A leucine at the end of a helix sat at the heart of the site on this target, an XRE family transcriptional regulator from Nonomuraea. The binder was a nanobody, and residues are numbered sequentially along each chain. All structures were computer models, and the effects on binding were predicted from them rather than measured.

Target sequence: MAHNVKLRRDEFADQAAALGLDSQSAQARAIGVHVSIHNRVITGKTKDLSGPYVIGILRLLGDDTVREQIEALFDVDEQVAS

Starting nanobody: QVQLQESGGGLVQAGGSLRLSCAASGSFRSLLVMGWYRQAPGKQRELVAHSYINGYTEYADSVKGRFTISRDNAKNTVYLQMNSLKPEDTAVYYCNAVAQIRPLELAQYWGQGTQVTVSS

That leucine, target Leu19, was surrounded by binder Leu32 and Val33 from CDR1, Tyr52 from CDR2 and Val98 from CDR3. CDR2 also reached target Arg29, Ala30, Arg59 and Leu60, while CDR3 lay along target Glu11, Gln15 and Ala18. The binder's own Arg29 formed a salt bridge with target Asp63. Each round changed the working design, the best binder so far, and was judged against it.

Round 1 put leucine in place of Ile53, arginine in place of Asn54 and tryptophan in place of Leu106, and the predicted effect on binding was strongly unfavorable. No reliable pose emerged. In CDR2, Ile53 had rested on target Arg67 and Asn54 had hydrogen-bonded to target Ala30 and Arg59, while Leu106 in CDR3 had covered target Gln15 and Ala18. The larger side chains may not have fitted.

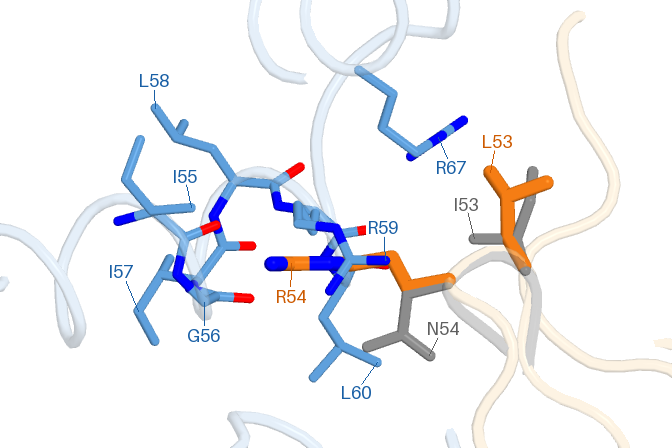
Arginine in place of Asn54 and leucine in place of Ile53, overlaid on the earlier pose, with old side chains gray, new ones orange and target residues, including Arg59, Leu60 and Arg67, blue. The close-ups each come from a single predicted structure, whose polar contacts are dashed; the text follows the consensus of the predictions, so the two can differ.

In round 2, the variant with asparagine in place of Ser30, phenylalanine in place of His50 and isoleucine in place of Thr57 behaved as a compromised binder in the model. Position 30 in CDR1 still only grazed the region around target Asp64. In CDR2, position 50 still brushed target Leu19, and position 57 had no lasting contact. These contacts did not explain the loss.

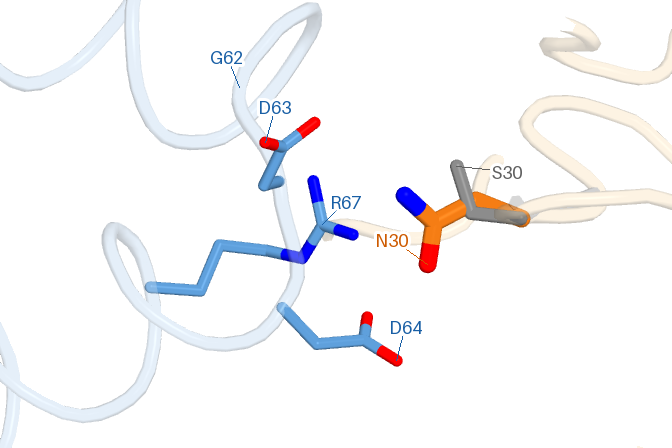
Asparagine in place of Ser30, near target Gly62, Asp63, Asp64 and Arg67.

Aspartate in place of Ser30 and valine in place of Thr57, applied in round 3, yielded a looser predicted binder. The aspartate gained a salt bridge to target Arg67 and a hydrogen bond to the backbone of target Asp64, but sat close to the latter's negative charge. Repulsion may have outweighed the gains, although this round and the previous one also shared a hydrophobic replacement of Thr57.

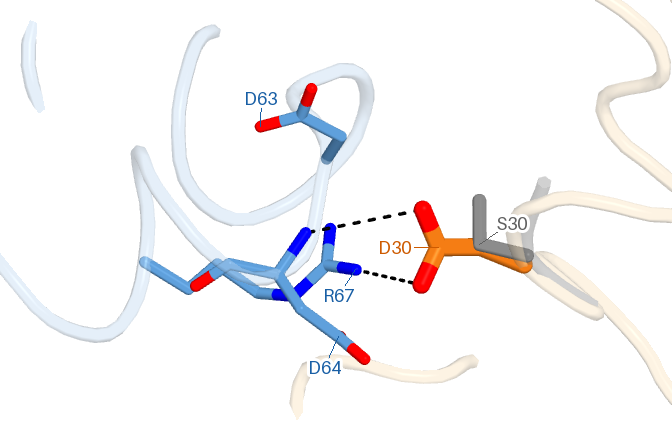
Aspartate in place of Ser30, near target Asp63, Asp64 and Arg67.

Introduced in round 4, serine in place of binder Arg29, asparagine in place of Tyr52 and methionine in place of Tyr59 were a major setback for predicted binding. The binder could not be placed with confidence. It had given up the arginine that paired with target Asp63 and the ring that lay against target Leu19, Leu21 and Leu60, both likelier causes than the loss of Tyr59, which had no stable contact.

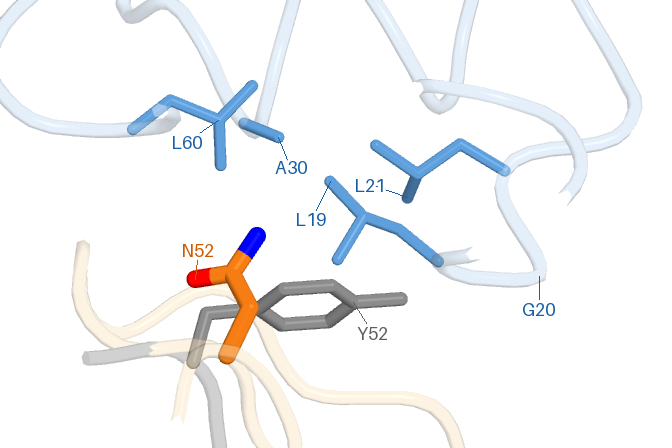
Asparagine in place of Tyr52, with target Leu19, Leu21 and Leu60.

Round 5 put leucine in place of Val33, glycine in place of Val98 and glycine in place of Leu104, and the computed effect on binding was favorable. Leu33 maintained the packing against target Leu19. The CDR3 glycines largely surrendered contacts, with target Leu19 at position 98 and with target Glu11 and Gln15 at position 104. Elsewhere, binder Ser30 gained hydrogen bonds to target Asp64 and Arg67, and binder Leu32 reached target Leu61. A slimmer CDR3 may have let CDR1 settle closer, though no change was tested alone. All three entered the working design.

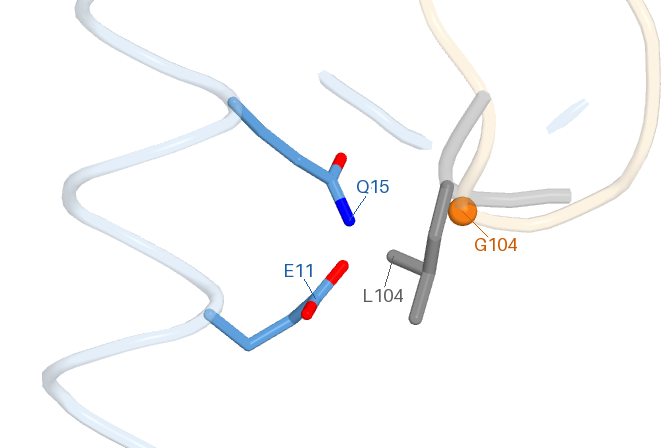
Glycine in place of Leu104, beside target Glu11 and Gln15.

In round 6, the variant with arginine in place of Leu33, glycine in place of Tyr56 and tryptophan in place of Gly104 was modelled as a severely compromised binder. Arg33 bonded to the backbone of target Leu19 but no longer packed against it. Gly56 lost the tyrosine's hold on target Arg29 and Ala30, and Trp104 merely skimmed target Gln15. The missing packing in CDR1 and CDR2 was probably costly.

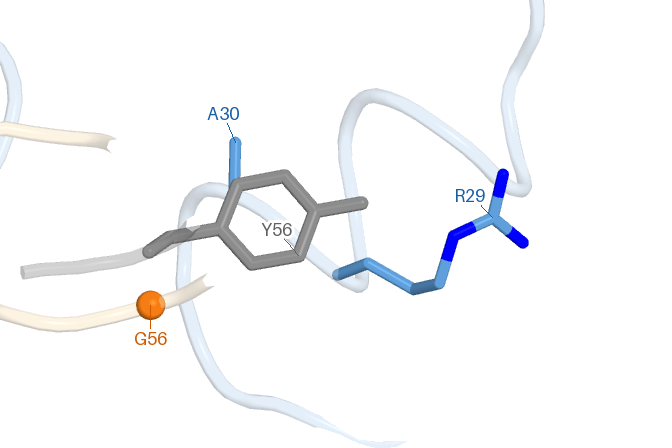
Glycine in place of Tyr56, beside target Arg29 and Ala30.

Leucine in place of Gly98 and threonine in place of Gly104, applied in round 7, yielded a far looser predicted binder with no dependable pose. Both glycines had made only glancing contact with the target, so their value may have lain in the room or backbone freedom they gave CDR3.

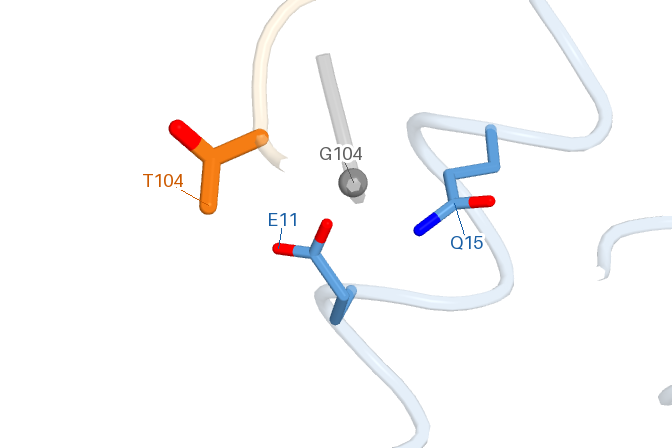
Threonine in place of Gly104, overlaid on the earlier pose beside target Glu11 and Gln15.

Introduced in round 8, proline in place of Leu32 and lysine in place of Gln108 were a large setback for computed binding. Pro32 kept target Leu19 but lost target Leu61, and binder Ser30 lost its hydrogen bonds, perhaps because proline constrained the loop. In CDR3, Lys108 still lay against target Ala18 but lacked the glutamine's bond to its backbone.

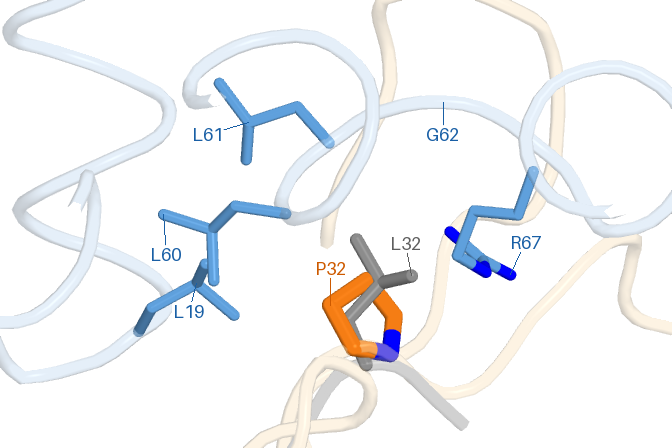
Proline in place of Leu32, with target Leu19, Leu60 and Leu61.

Round 9 put isoleucine in place of Tyr52, methionine in place of Ile53 and serine in place of Gly104, with a strongly unfavorable predicted effect on binding. There was no trustworthy pose to inspect. Isoleucine is hydrophobic, but it lacks the reach and hydroxyl of Tyr52, which had both nestled among the target's leucines and bonded to the backbone of target Leu19.

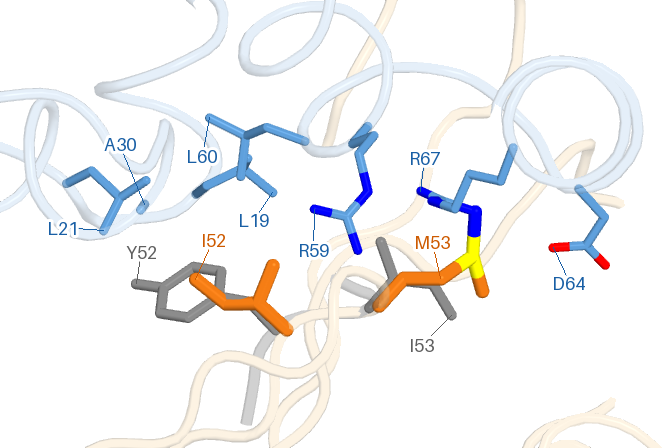
Isoleucine in place of Tyr52 and methionine in place of Ile53, with target Leu19, Leu21, Leu60 and Arg67.

In round 10, the variant with arginine in place of both Tyr56 and Leu106 behaved as a much poorer binder in the model. Arg56 traded packing against target Arg29 and Ala30 for contacts that included a salt bridge to target Glu78. Arg106 hydrogen-bonded to target Gln15 and Leu61 but left target Ala18. The new polar contacts apparently could not make up for this, or for CDR1 losing its Ser30 bonds and its contact with target Leu61.

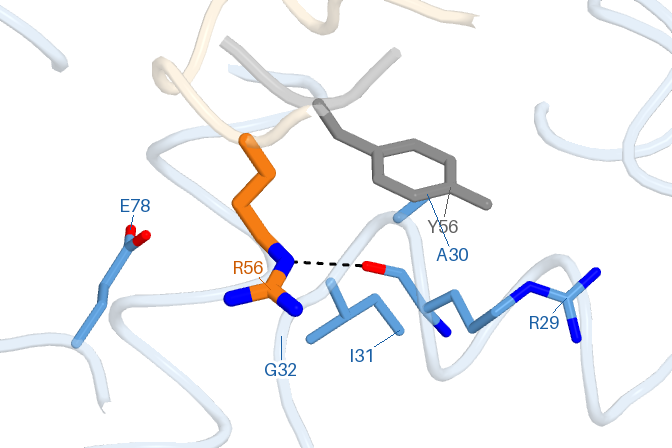
Arginine in place of Tyr56, with target Arg29, Ala30, Gly32 and Glu78.

Glutamine in place of Leu32 and tryptophan in place of Tyr56, applied in round 11, yielded a much looser computed binder. Gln32 exchanged packing against target Leu61 for a bond to the backbone of target Gly62, and the binder's Ser30 bonds disappeared again. Trp56 covered target Arg29 and Ala30 but lacked the tyrosine's hydrogen bond, suggesting that a ring alone might not suffice there.

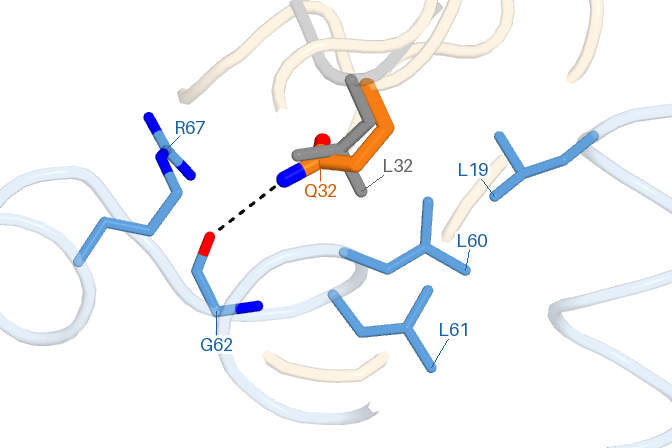
Glutamine in place of Leu32, with target Leu19, Leu61 and Gly62.

Introduced in round 12, threonine in place of Ser30, arginine in place of Tyr56 and valine in place of Gln108 set predicted binding far back. Despite its hydroxyl, Thr30 hardly engaged target Asp64 and Arg67. Arg56 again paired with target Glu78, and Val108 leaned on target Leu19 without the old bond to target Ala18. Binder Tyr52 and Gln100 also lost their bonds to the target backbone, so the disturbance seemed widespread.

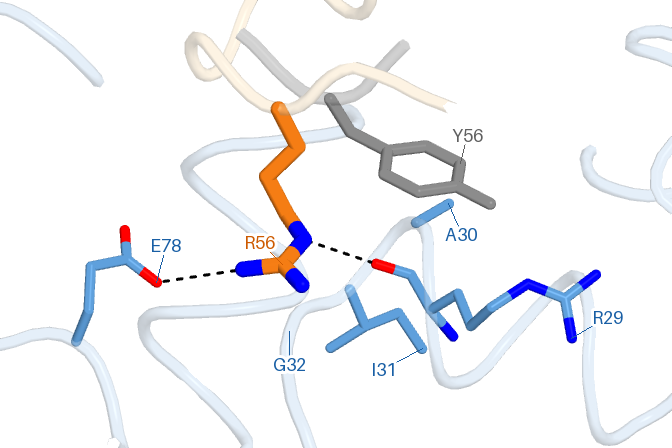
Arginine in place of Tyr56, near target Arg29, Gly32 and Glu78.

Round 13 put leucine in place of Gly104 and phenylalanine in place of Leu106, and the modelled effect on binding was strongly unfavorable. The restored Leu104 did not recover its original packing, and Phe106 kept target Gln15 and Leu19 but lost target Ala18. Binder Tyr52 and Gln100 again let go of the target backbone, as though extra bulk in CDR3 had disturbed the fit.

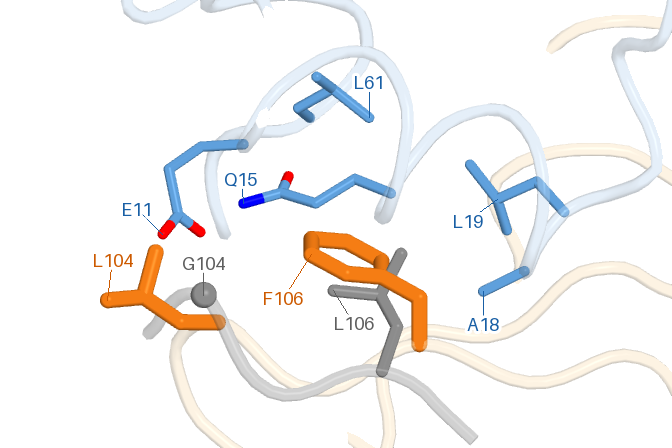
Phenylalanine in place of Leu106 and leucine in place of Gly104, along target Glu11, Gln15, Ala18 and Leu19.

In round 14, the variant with tyrosine in place of Asn54 and glutamate in place of Gly104 was predicted to be a badly compromised binder. Tyr54 retained most of the asparagine's contacts but not the hydrogen bond to target Arg59, and Glu104 found no steady partner. Binder Leu33 lost its packing against target Leu19 and binder Tyr52 its bond to that residue, which may have mattered more.

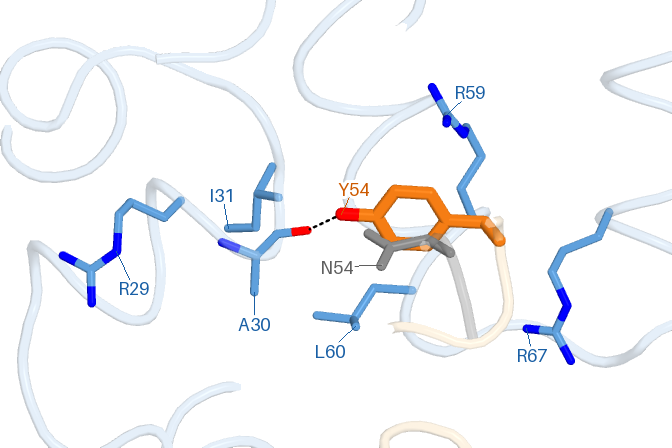
Tyrosine in place of Asn54, with target Ala30, Arg59 and Leu60.

Valine in place of Tyr52, tryptophan in place of Tyr56 and serine in place of Leu106, applied in round 15, yielded a far weaker predicted binder. Its position on the target was uncertain. Valine and serine both offered less nonpolar surface to the patch around target Leu19, a plausible cause that could not be separated from the change at position 56.

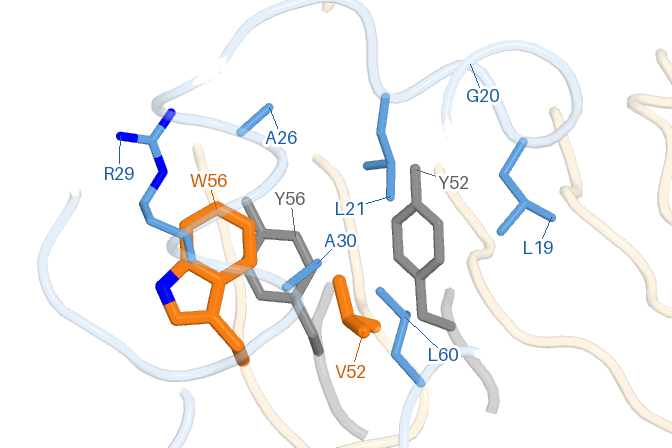
Tryptophan in place of Tyr56 and valine in place of Tyr52, with target Leu19, Leu21, Arg29 and Leu60.

Introduced in round 16, isoleucine in place of Leu32, phenylalanine in place of His50 and glutamate in place of Gly104 were a severe setback for modelled binding. The pose moved, with Ile32 touching target Leu19 and Leu60 rather than Leu19 and Leu61, and binder Ser30 and Tyr52 losing hydrogen bonds. Neither Phe50 nor Glu104 held a contact. Shape, as well as hydrophobicity, may have counted at position 32.

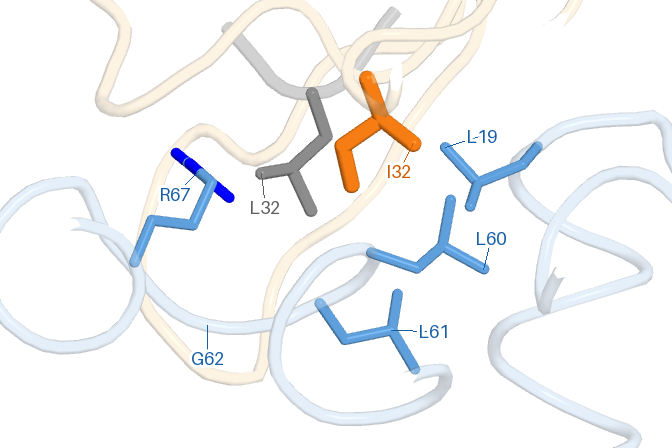
Isoleucine in place of Leu32, with target Leu19, Leu60 and Leu61.

Round 17 put lysine in place of Gln100 and valine in place of Leu106, and the predicted effect on binding was favorable. Lys100, in CDR3, kept the glutamine's bond to the backbone of target Leu61 and added packing and a salt bridge with target Asp63. The smaller Val106 still covered target Gln15, Ala18 and Leu19. A charge pair added without sacrificing existing contacts was a likely explanation, though the valine may have contributed. Both changes were carried into the working design.

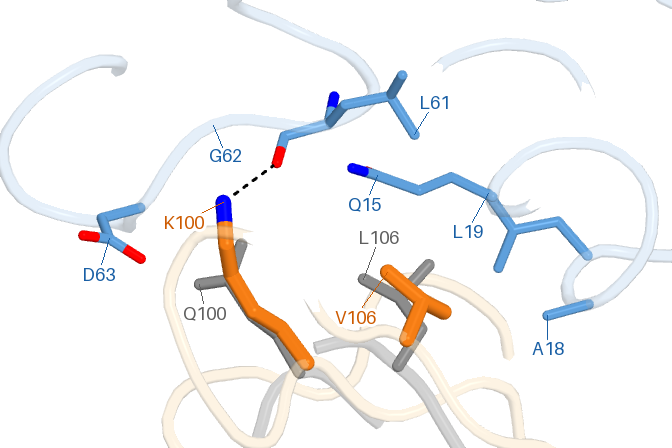
Valine in place of Leu106 and lysine in place of Gln100, with target Gln15, Ala18, Leu19, Leu61 and Asp63.

In round 18, the variant with isoleucine in place of Leu32 and asparagine in place of Val106 behaved as a heavily compromised binder in the model. Ile32 lost target Leu61, and the polar Asn106 lost target Gln15. The binder shifted, breaking its Ser30 bonds and drawing its Leu33 off target Leu19. Both variants carrying Ile32 had moved, which cast suspicion on that side chain's branching near the backbone.

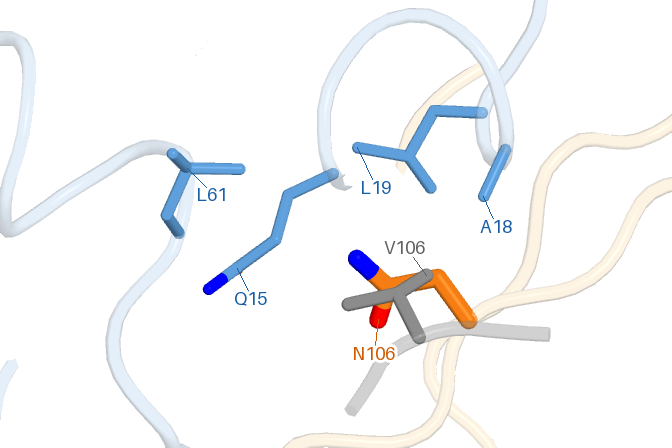
Asparagine in place of Val106, with target Gln15, Ala18 and Leu19.

Glutamate in place of Leu32 and alanine in place of Tyr52, applied in round 19, yielded a much looser predicted binder. No convincing pose was found. A charge now replaced the leucine that had touched target Leu19 and Leu61, and a methyl group replaced the ring against target Leu21 and Leu60, probably undoing the hydrophobic center of the interface.

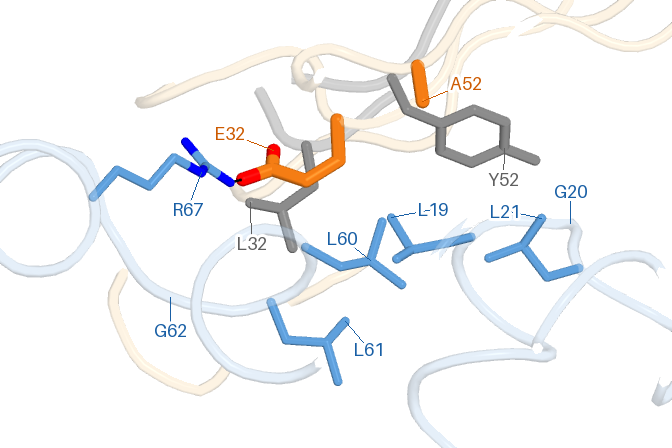
Glutamate in place of Leu32 and alanine in place of Tyr52, with target Leu19, Leu21, Leu60 and Leu61.

The best design overall came from round 17, and differed from the start by Leu33, Gly98, Lys100, Gly104 and Val106. It was predicted to bind better than the starting nanobody, and its interface was modelled with confidence.

Final nanobody: QVQLQESGGGLVQAGGSLRLSCAASGSFRSLLLMGWYRQAPGKQRELVAHSYINGYTEYADSVKGRFTISRDNAKNTVYLQMNSLKPEDTAVYYCNAGAKIRPGEVAQYWGQGTQVTVSS

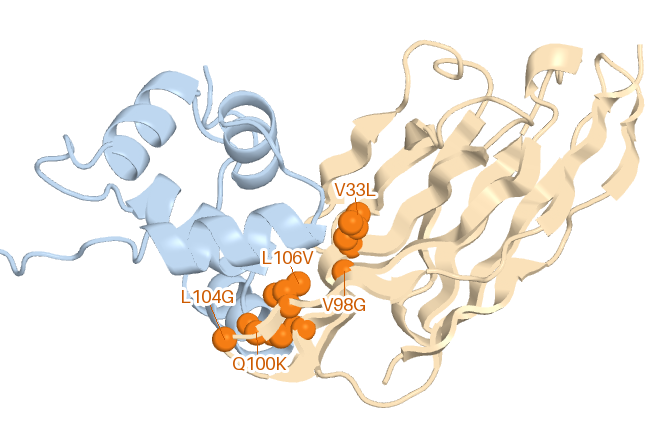
The whole final complex, with the target pale blue, the binder pale orange and the side chains that differ from the start as orange spheres.

For this target, the predictions favored a close hydrophobic fit around its Leu19, supplied by binder leucines at 32 and 33 and a modest aliphatic side chain at 106. They favored tyrosines at binder positions 52 and 56, each combining packing with a hydrogen bond; every variant lacking Tyr52 also lacked a reliable pose, although each carried other changes. Around that center, the preferred design had Ser30 bonded to target Asp64 and Arg67, Asn54 to target Ala30 and Arg59, and Gln108 to target Ala18. Positive charges at binder positions 29 and 100 met target Asp63, and glycines at 98 and 104 kept CDR3 slim.

The predictions went against variants that added bulk to CDR3, put polar or charged side chains into the leucine patch, or replaced binder Leu32 even with isoleucine. Nor did they reward every salt bridge: one between binder Glu58 and target Arg29 appeared only in much poorer variants. The charge pair that accompanied a predicted gain left the existing packing and hydrogen bonds in place.